# Tuning an antibody Fv against the acetyltransferase Pat

The target is the acetyltransferase Pat from *Mariniblastus fucicola*, or possibly one domain of it: MGFGETELVTTRPEVTMDVKDYFVESTLRDGSPVILRAIRPTDKQALQTALQNLGSDSRYSRFFYPKRKLTDRELKFYTELDFERHVAIGVGLIEDDESLPIGIARYIVDDADPTRAEVAFTVADEFQSLGVGSLLLKHLSLLAVKSGVGKFAATTFAENEKMIRVFARSNRPMSCETADGMITVTIDLLTN

The starting binder is an antibody Fv of 226 residues: VH: EVQLQESGPSLVKPSQTLSLTCSVTGDRITSGSLNWIRKFPGNKLEYMGYIDYDGTTNYNPSLESRISITRDTSKNQYYLQLNSVTTEDTATYFCARINKFIYREYWGQGTTLTVSS VL: QAVVTQESALTTSPGETVTLTCRSSTGAVTISNDANWVQEKPDHLFTGLIGGTSIRNPGVPARFSGSLIGDKAALTITGAQTEDEAIYFCALWYNGLLVFGGGTKLTVL

Binder residues carry the prefix HC (heavy chain) or LC (light chain), and residues without a prefix belong to the target. Numbering runs sequentially along each chain and follows no antibody scheme.

The site centres on strands bearing F23, E25, I35, R37, G90, V91, G92 and I94. On one side lies an acidic stretch, D96, D97 and E98, followed by S99. On the other are the loop residues R40, P41, T42 and F83, with K20 and D21 on a nearby helix. At the start, CDR-H3 lies across the strands, CDR-H1 meets the acidic stretch, and CDR-L1 sits by R40.

All structures here are computed, and every verdict on binding is a prediction from the modelled interface, not a measurement. Each round makes substitutions in the best design so far, the incumbent, and is judged against it.

## Round 1: HC I29F

HC I29, in CDR-H1, rests against E95. With phenylalanine in its place, the variant is predicted to bind more weakly. It has no reliably placed pose, so contacts cannot tell us why. The starting design remains the incumbent.

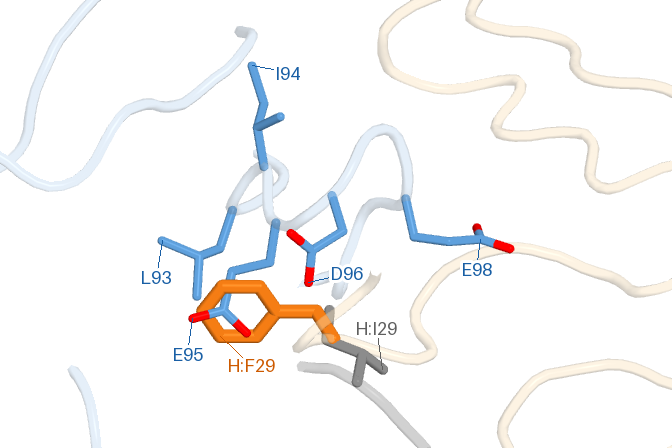
HC I29F overlaid on the starting pose near target residues L93 to D96 and E98, with the old side chain in gray, the new one in orange and the target in blue. Only one of the repeated predictions is pictured each time, with dashes for its possible hydrogen bonds; the discussion ignores those that don't recur across predictions.

## Round 2: HC G26E and HC Y106S

HC G26, in CDR-H1, only grazes D96. HC Y106, in CDR-H3, lies against D97 and hydrogen bonds to it. The double substitution is predicted to bind worse and is dropped.

Serine keeps a hydrogen bond to D97 but lacks the ring's packing, while the new glutamate puts a negative charge beside D96. CDR-H1 contacts also shift, with backbone hydrogen bonds to D96 and E98 among the losses. Charge repulsion, lost packing or both could be responsible.

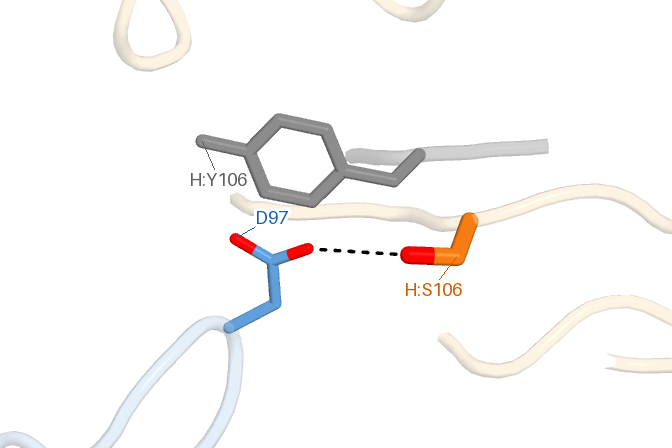
HC Y106S beside target D97.

## Round 3: HC T30Y and HC I102T

HC T30, in CDR-H1, has no consistent contact with the target. HC I102, in CDR-H3, touches I35, I94, D97, E98 and S99. This pair is predicted to bind more tightly and becomes the incumbent.

Threonine retains only the I35 contact, and the tyrosine finds no regular partner. Elsewhere, the HC G32 backbone bonds to E98 and LC S54 to D21, while HC I29 leaves E95. A smaller, more polar residue may sit more comfortably by the acidic stretch, but neither substitution is tested alone.

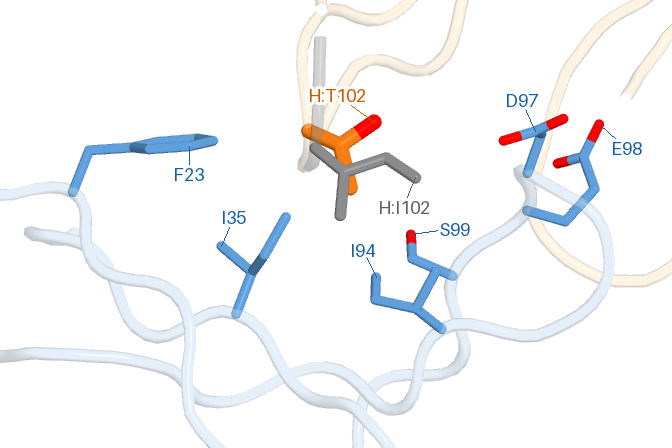
HC I102T among target F23, I35, I94, D97, E98 and S99.

## Round 4: HC I29F and LC I31L

HC I29 now has no lasting target contact, and LC I31, in CDR-L1, leans on R40. With both replaced, the design is predicted to bind better, so both substitutions carry forward.

Leucine keeps R40 and also reaches P41 and F83, nonpolar partners that suit it. LC S54 gains a hydrogen bond to R40, though LC D34 loses its salt bridge there. HC F29 stays off the target. The leucine is the more tempting explanation, since HC I29F alone was unfavorable in round 1, but the background has changed too.

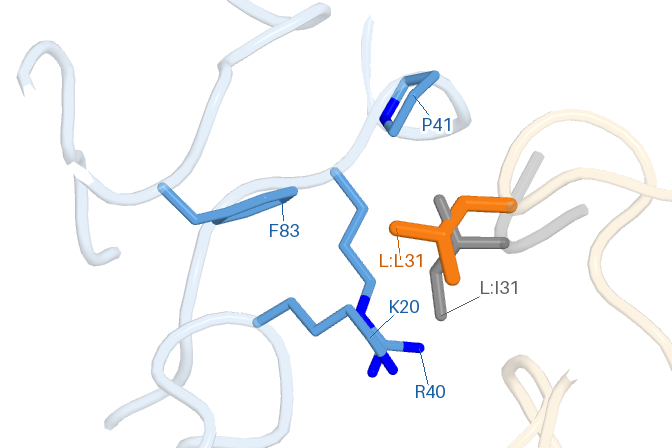
LC I31L with target K20, R40, P41 and F83.

## Round 5: HC D27S

In the incumbent, HC D27 of CDR-H1 holds its carboxylate close to that of E98. Serine here is predicted to bind more tightly, giving a new incumbent.

The serine merely brushes D96 and D97. With no new bond to account for the gain, the likely cause is relief of repulsion between like charges. Removing a poor interaction can be as useful as adding a good one.

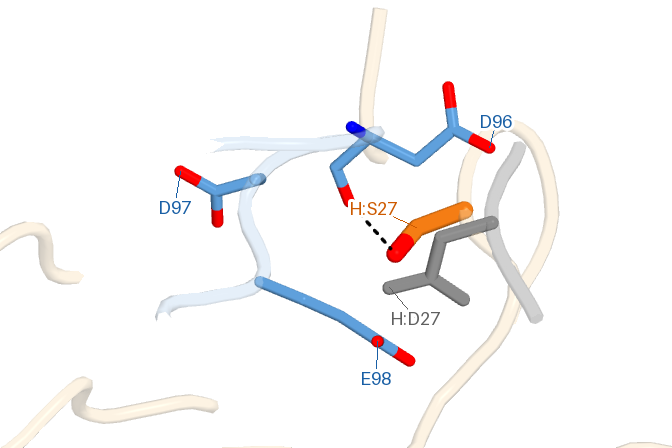
HC D27S next to target D96, D97 and E98.

## Round 6: HC N99H and HC R104Y

Both positions are in CDR-H3. HC N99 hydrogen bonds to S99, and HC R104 forms salt bridges with E25 and D97. The variant is predicted to bind far more weakly and is set aside.

Histidine touches D97 and bonds to the backbone of L93 and I94. Tyrosine settles against F23 and I94 and hydrogen bonds to E25. These contacts look respectable, but they replace the S99 bond and the salt bridges. Losing a positive charge between acidic residues is plausibly costly, and the bulkier histidine may add to the damage.

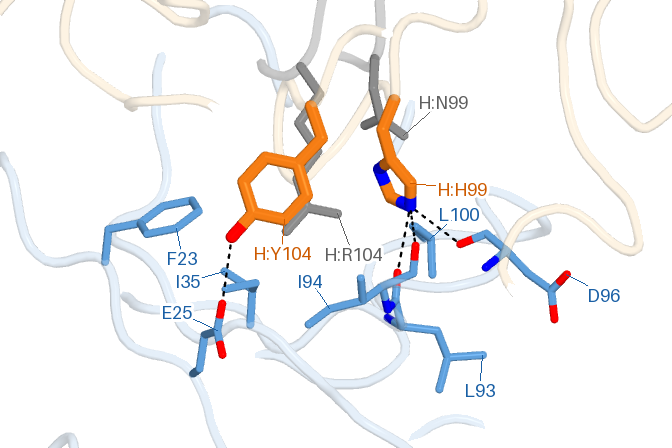
HC N99H and HC R104Y with target residues including F23, E25, L93 and I94.

## Round 7: HC N99H and HC F101W

HC N99 again starts from its bond to S99. HC F101, in CDR-H3, nestles against I35, R37, G90, V91, G92 and S99, and its backbone bonds to R37. The combination is predicted to bind much worse, and the incumbent stays.

The modelled pose is too uncertain to read contacts from. Glycines leave room for a ring to lie close against a strand, and tryptophan may exceed that room. However, the histidine was also present in the previous large drop, so tryptophan cannot be singled out.

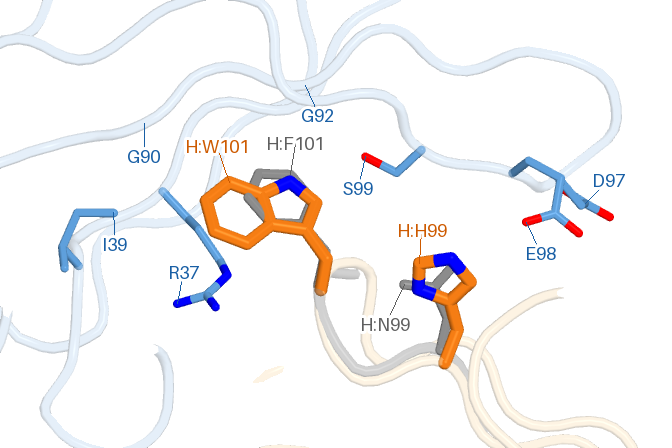
HC F101W and HC N99H near target residues including R37, G90, G92 and S99.

## Round 8: HC N99D

This time HC N99, the partner of S99, changes alone. The aspartate variant is predicted to bind about as well as the incumbent and is not adopted.

Aspartate keeps a hydrogen bond to S99 and adds one to its backbone, while HC S27 picks up E98. Aspartate is nearly the same shape as asparagine, which suggests that size and hydrogen bonding matter more here than charge, even beside the acidic stretch.

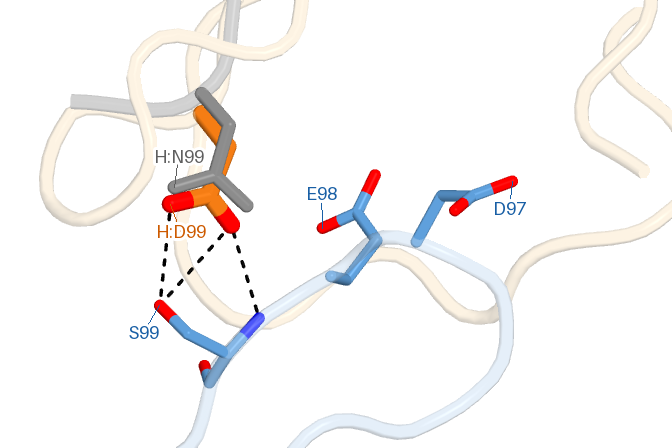
HC N99D with target D97, E98 and S99.

## Round 9: HC Y30H and LC L31Y

By now HC Y30 lies against E98 and bonds to it through its backbone, while LC L31 touches K20 and F83. Predicted binding is essentially unchanged by the pair, so the incumbent holds.

Histidine makes only glancing contact with E98. The new tyrosine gives up F83, but rests on K20 and R40 and hydrogen bonds to D21, and the salt bridge from LC D34 to R40 returns. Gains and losses may simply cancel.

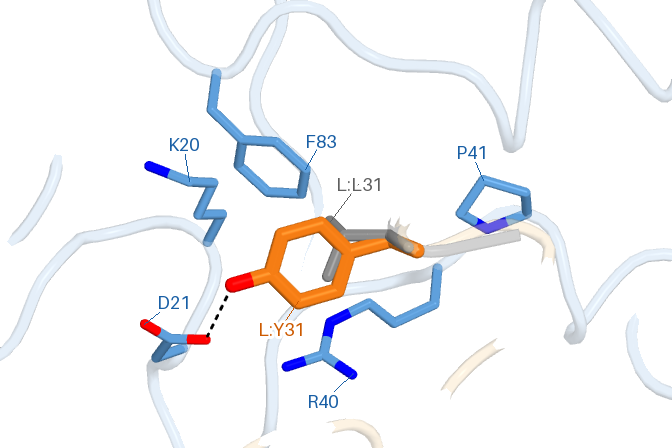
LC L31Y among target K20, D21, R40, P41 and F83.

## Round 10: HC Y30K and HC D54N

HC Y30 has the same contacts with E98, and HC D54, in CDR-H2, no longer has a regular target partner. Together the substitutions are predicted to bind better, and the variant takes over as incumbent.

Lysine only skims E98, asparagine stays clear of the target, and HC S27 gains a hydrogen bond to E98. Direct contacts explain little. Both changes make the heavy chain more positive, which may favor its approach to the acidic stretch, though their shares cannot be separated.

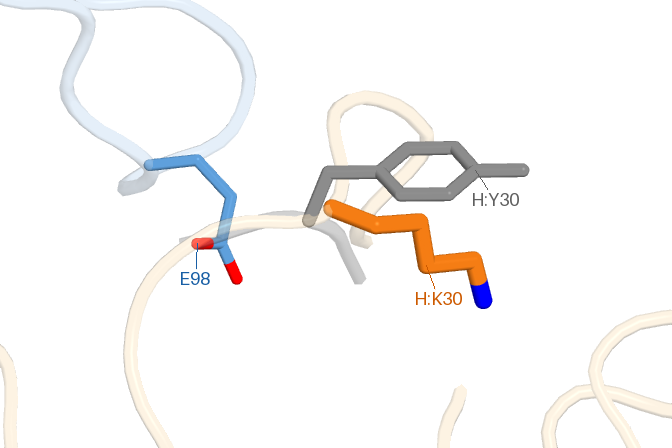
HC Y30K beside target E98.

## Round 11: LC N57R

LC N57, in CDR-L2, makes no persistent contact with the target. The arginine variant is predicted to bind more weakly and is discarded.

Arginine finds no partner either, so the contacts leave this result unexplained. It does suggest that extra positive charge is not helpful everywhere.

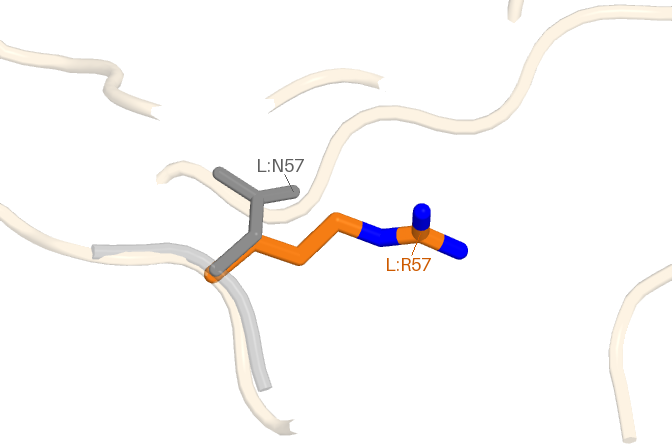
LC N57R, with no target residue close enough to be drawn.

## Round 12: HC Y106M and LC L31M

HC Y106 still lies against D97 and hydrogen bonds to it, and LC L31 touches K20, P41 and F83. With methionine at both positions, the design is predicted to bind worse. Neither is kept.

HC M106 hardly reaches D97 and has no hydroxyl to offer it. LC M31 touches R40 in place of leucine's partners. HC R104 also loses its salt bridge to D97, although HC R97 gains one. Either substitution could be at fault, since each gives up its predecessor's fit.

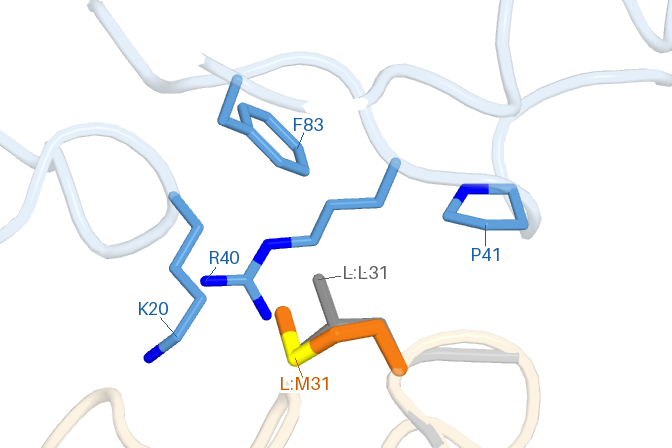
LC L31M with target K20, R40, P41 and F83.

## Round 13: LC L31D

LC L31, against K20, P41 and F83, now changes on its own. With aspartate, the design is predicted to bind far more weakly, leaving the incumbent in place.

Aspartate forms a salt bridge with K20, but the packing with P41 and F83 disappears, as does the bond from LC S54 to R40. A surface salt bridge competes with water and apparently cannot replace nonpolar contact here. Tyrosine, which was tolerated in round 9, at least had a broad ring to lay against the target.

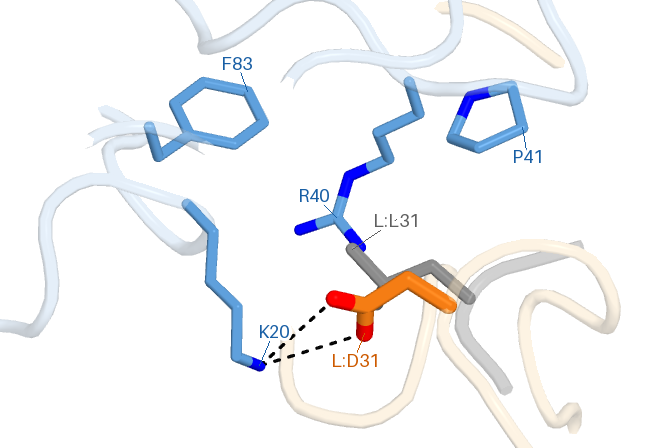
LC L31D near target K20, R40, P41 and F83.

## Round 14: HC T102I and LC D34E

HC T102 touches I35, and LC D34, in CDR-L1, touches T42. Restoring the isoleucine while lengthening the acid gives a design predicted to bind much worse, and it is not carried forward.

Both new residues keep the same partners, and the losses appear nearby. HC K100 loses its backbone bond to R37, and HC F101 parts from I35 and G90. The added bulk at either position may unseat the tip of CDR-H3.

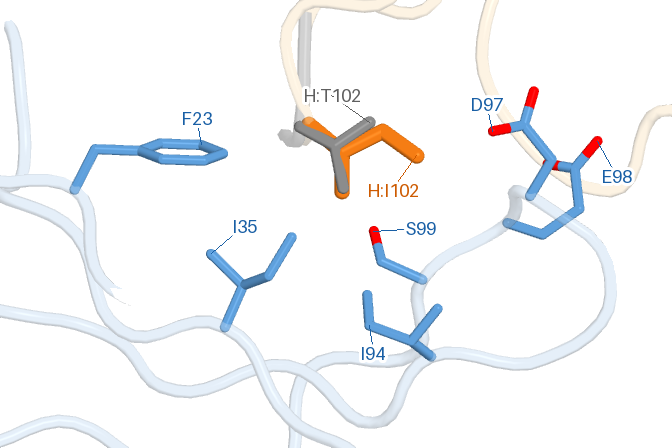
HC T102I with target F23, I35, I94, D97, E98 and S99.

## Round 15: HC N99H and HC T102I

HC N99 hydrogen bonds to S99 and the backbone of D97, while HC T102 rests on I35. This variant is predicted to bind far more weakly, so the incumbent stands.

Histidine loses those bonds and only brushes D97, E98 and S99. Isoleucine adds contact with D97 and E98, but HC F101 comes away from I35, G90 and V91. Crowding within the loop is a reasonable guess. The starting design seated HC F101 with isoleucine beside it, so that residue's effect probably depends on its surroundings.

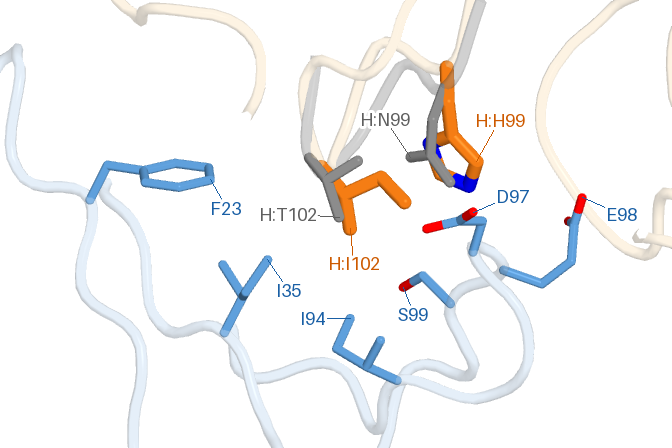
HC T102I and HC N99H among target F23, I35, I94, D97, E98 and S99.

## What this target wants from a binder

The best design overall comes from round 10 and carries HC D27S, HC I29F, HC T30K, HC D54N, HC I102T and LC I31L. Its modelled interface is confident, and it is predicted to bind far better than the start.

Its sequence is: VH: EVQLQESGPSLVKPSQTLSLTCSVTGSRFKSGSLNWIRKFPGNKLEYMGYIDYNGTTNYNPSLESRISITRDTSKNQYYLQLNSVTTEDTATYFCARINKFTYREYWGQGTTLTVSS VL: QAVVTQESALTTSPGETVTLTCRSSTGAVTLSNDANWVQEKPDHLFTGLIGGTSIRNPGVPARFSGSLIGDKAALTITGAQTEDEAIYFCALWYNGLLVFGGGTKLTVL

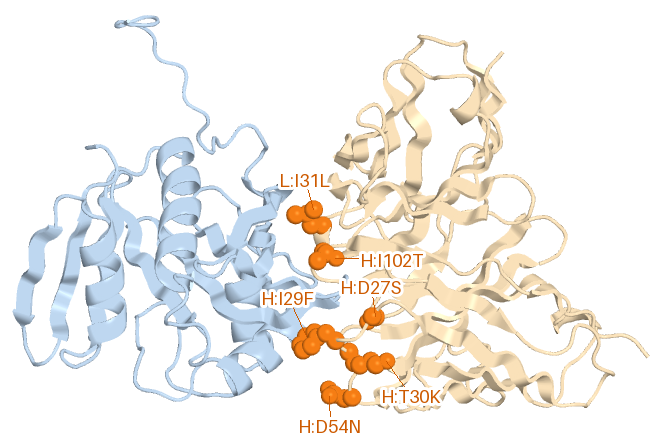
The final complex, with the target in pale blue, the binder in pale orange and the side chains that differ from the start as orange spheres.

The predictions favor a well-seated CDR-H3. HC F101 lays its ring against I35, R37 and G90 to G92, and the backbones of HC K100 and HC F101 bond to R37. Around them, small polar residues fare best: asparagine or aspartate at HC 99 and threonine at HC 102. Every variant with HC N99H or HC T102I is predicted to bind much worse, although each also carries a second substitution.

On the acidic side, the predictions favor positive charges and hydrogen bond donors. HC R104 pairs with E25 and D97, and HC R97 with E98. HC Y106 bonds to D97, while HC S27 and HC S31 bond to E98. An acid is best avoided at HC 27, and perhaps at HC 26.

On the light chain side, the predictions favor leucine at LC 31, against K20, P41 and F83, with tyrosine a possible alternative. LC S54 bonds to D21 and R40, LC I55 covers F23, and LC D34 touches T42. The predictions argue against trading the packing at LC 31 for a salt bridge, and against arginine at LC 57, where it has no partner.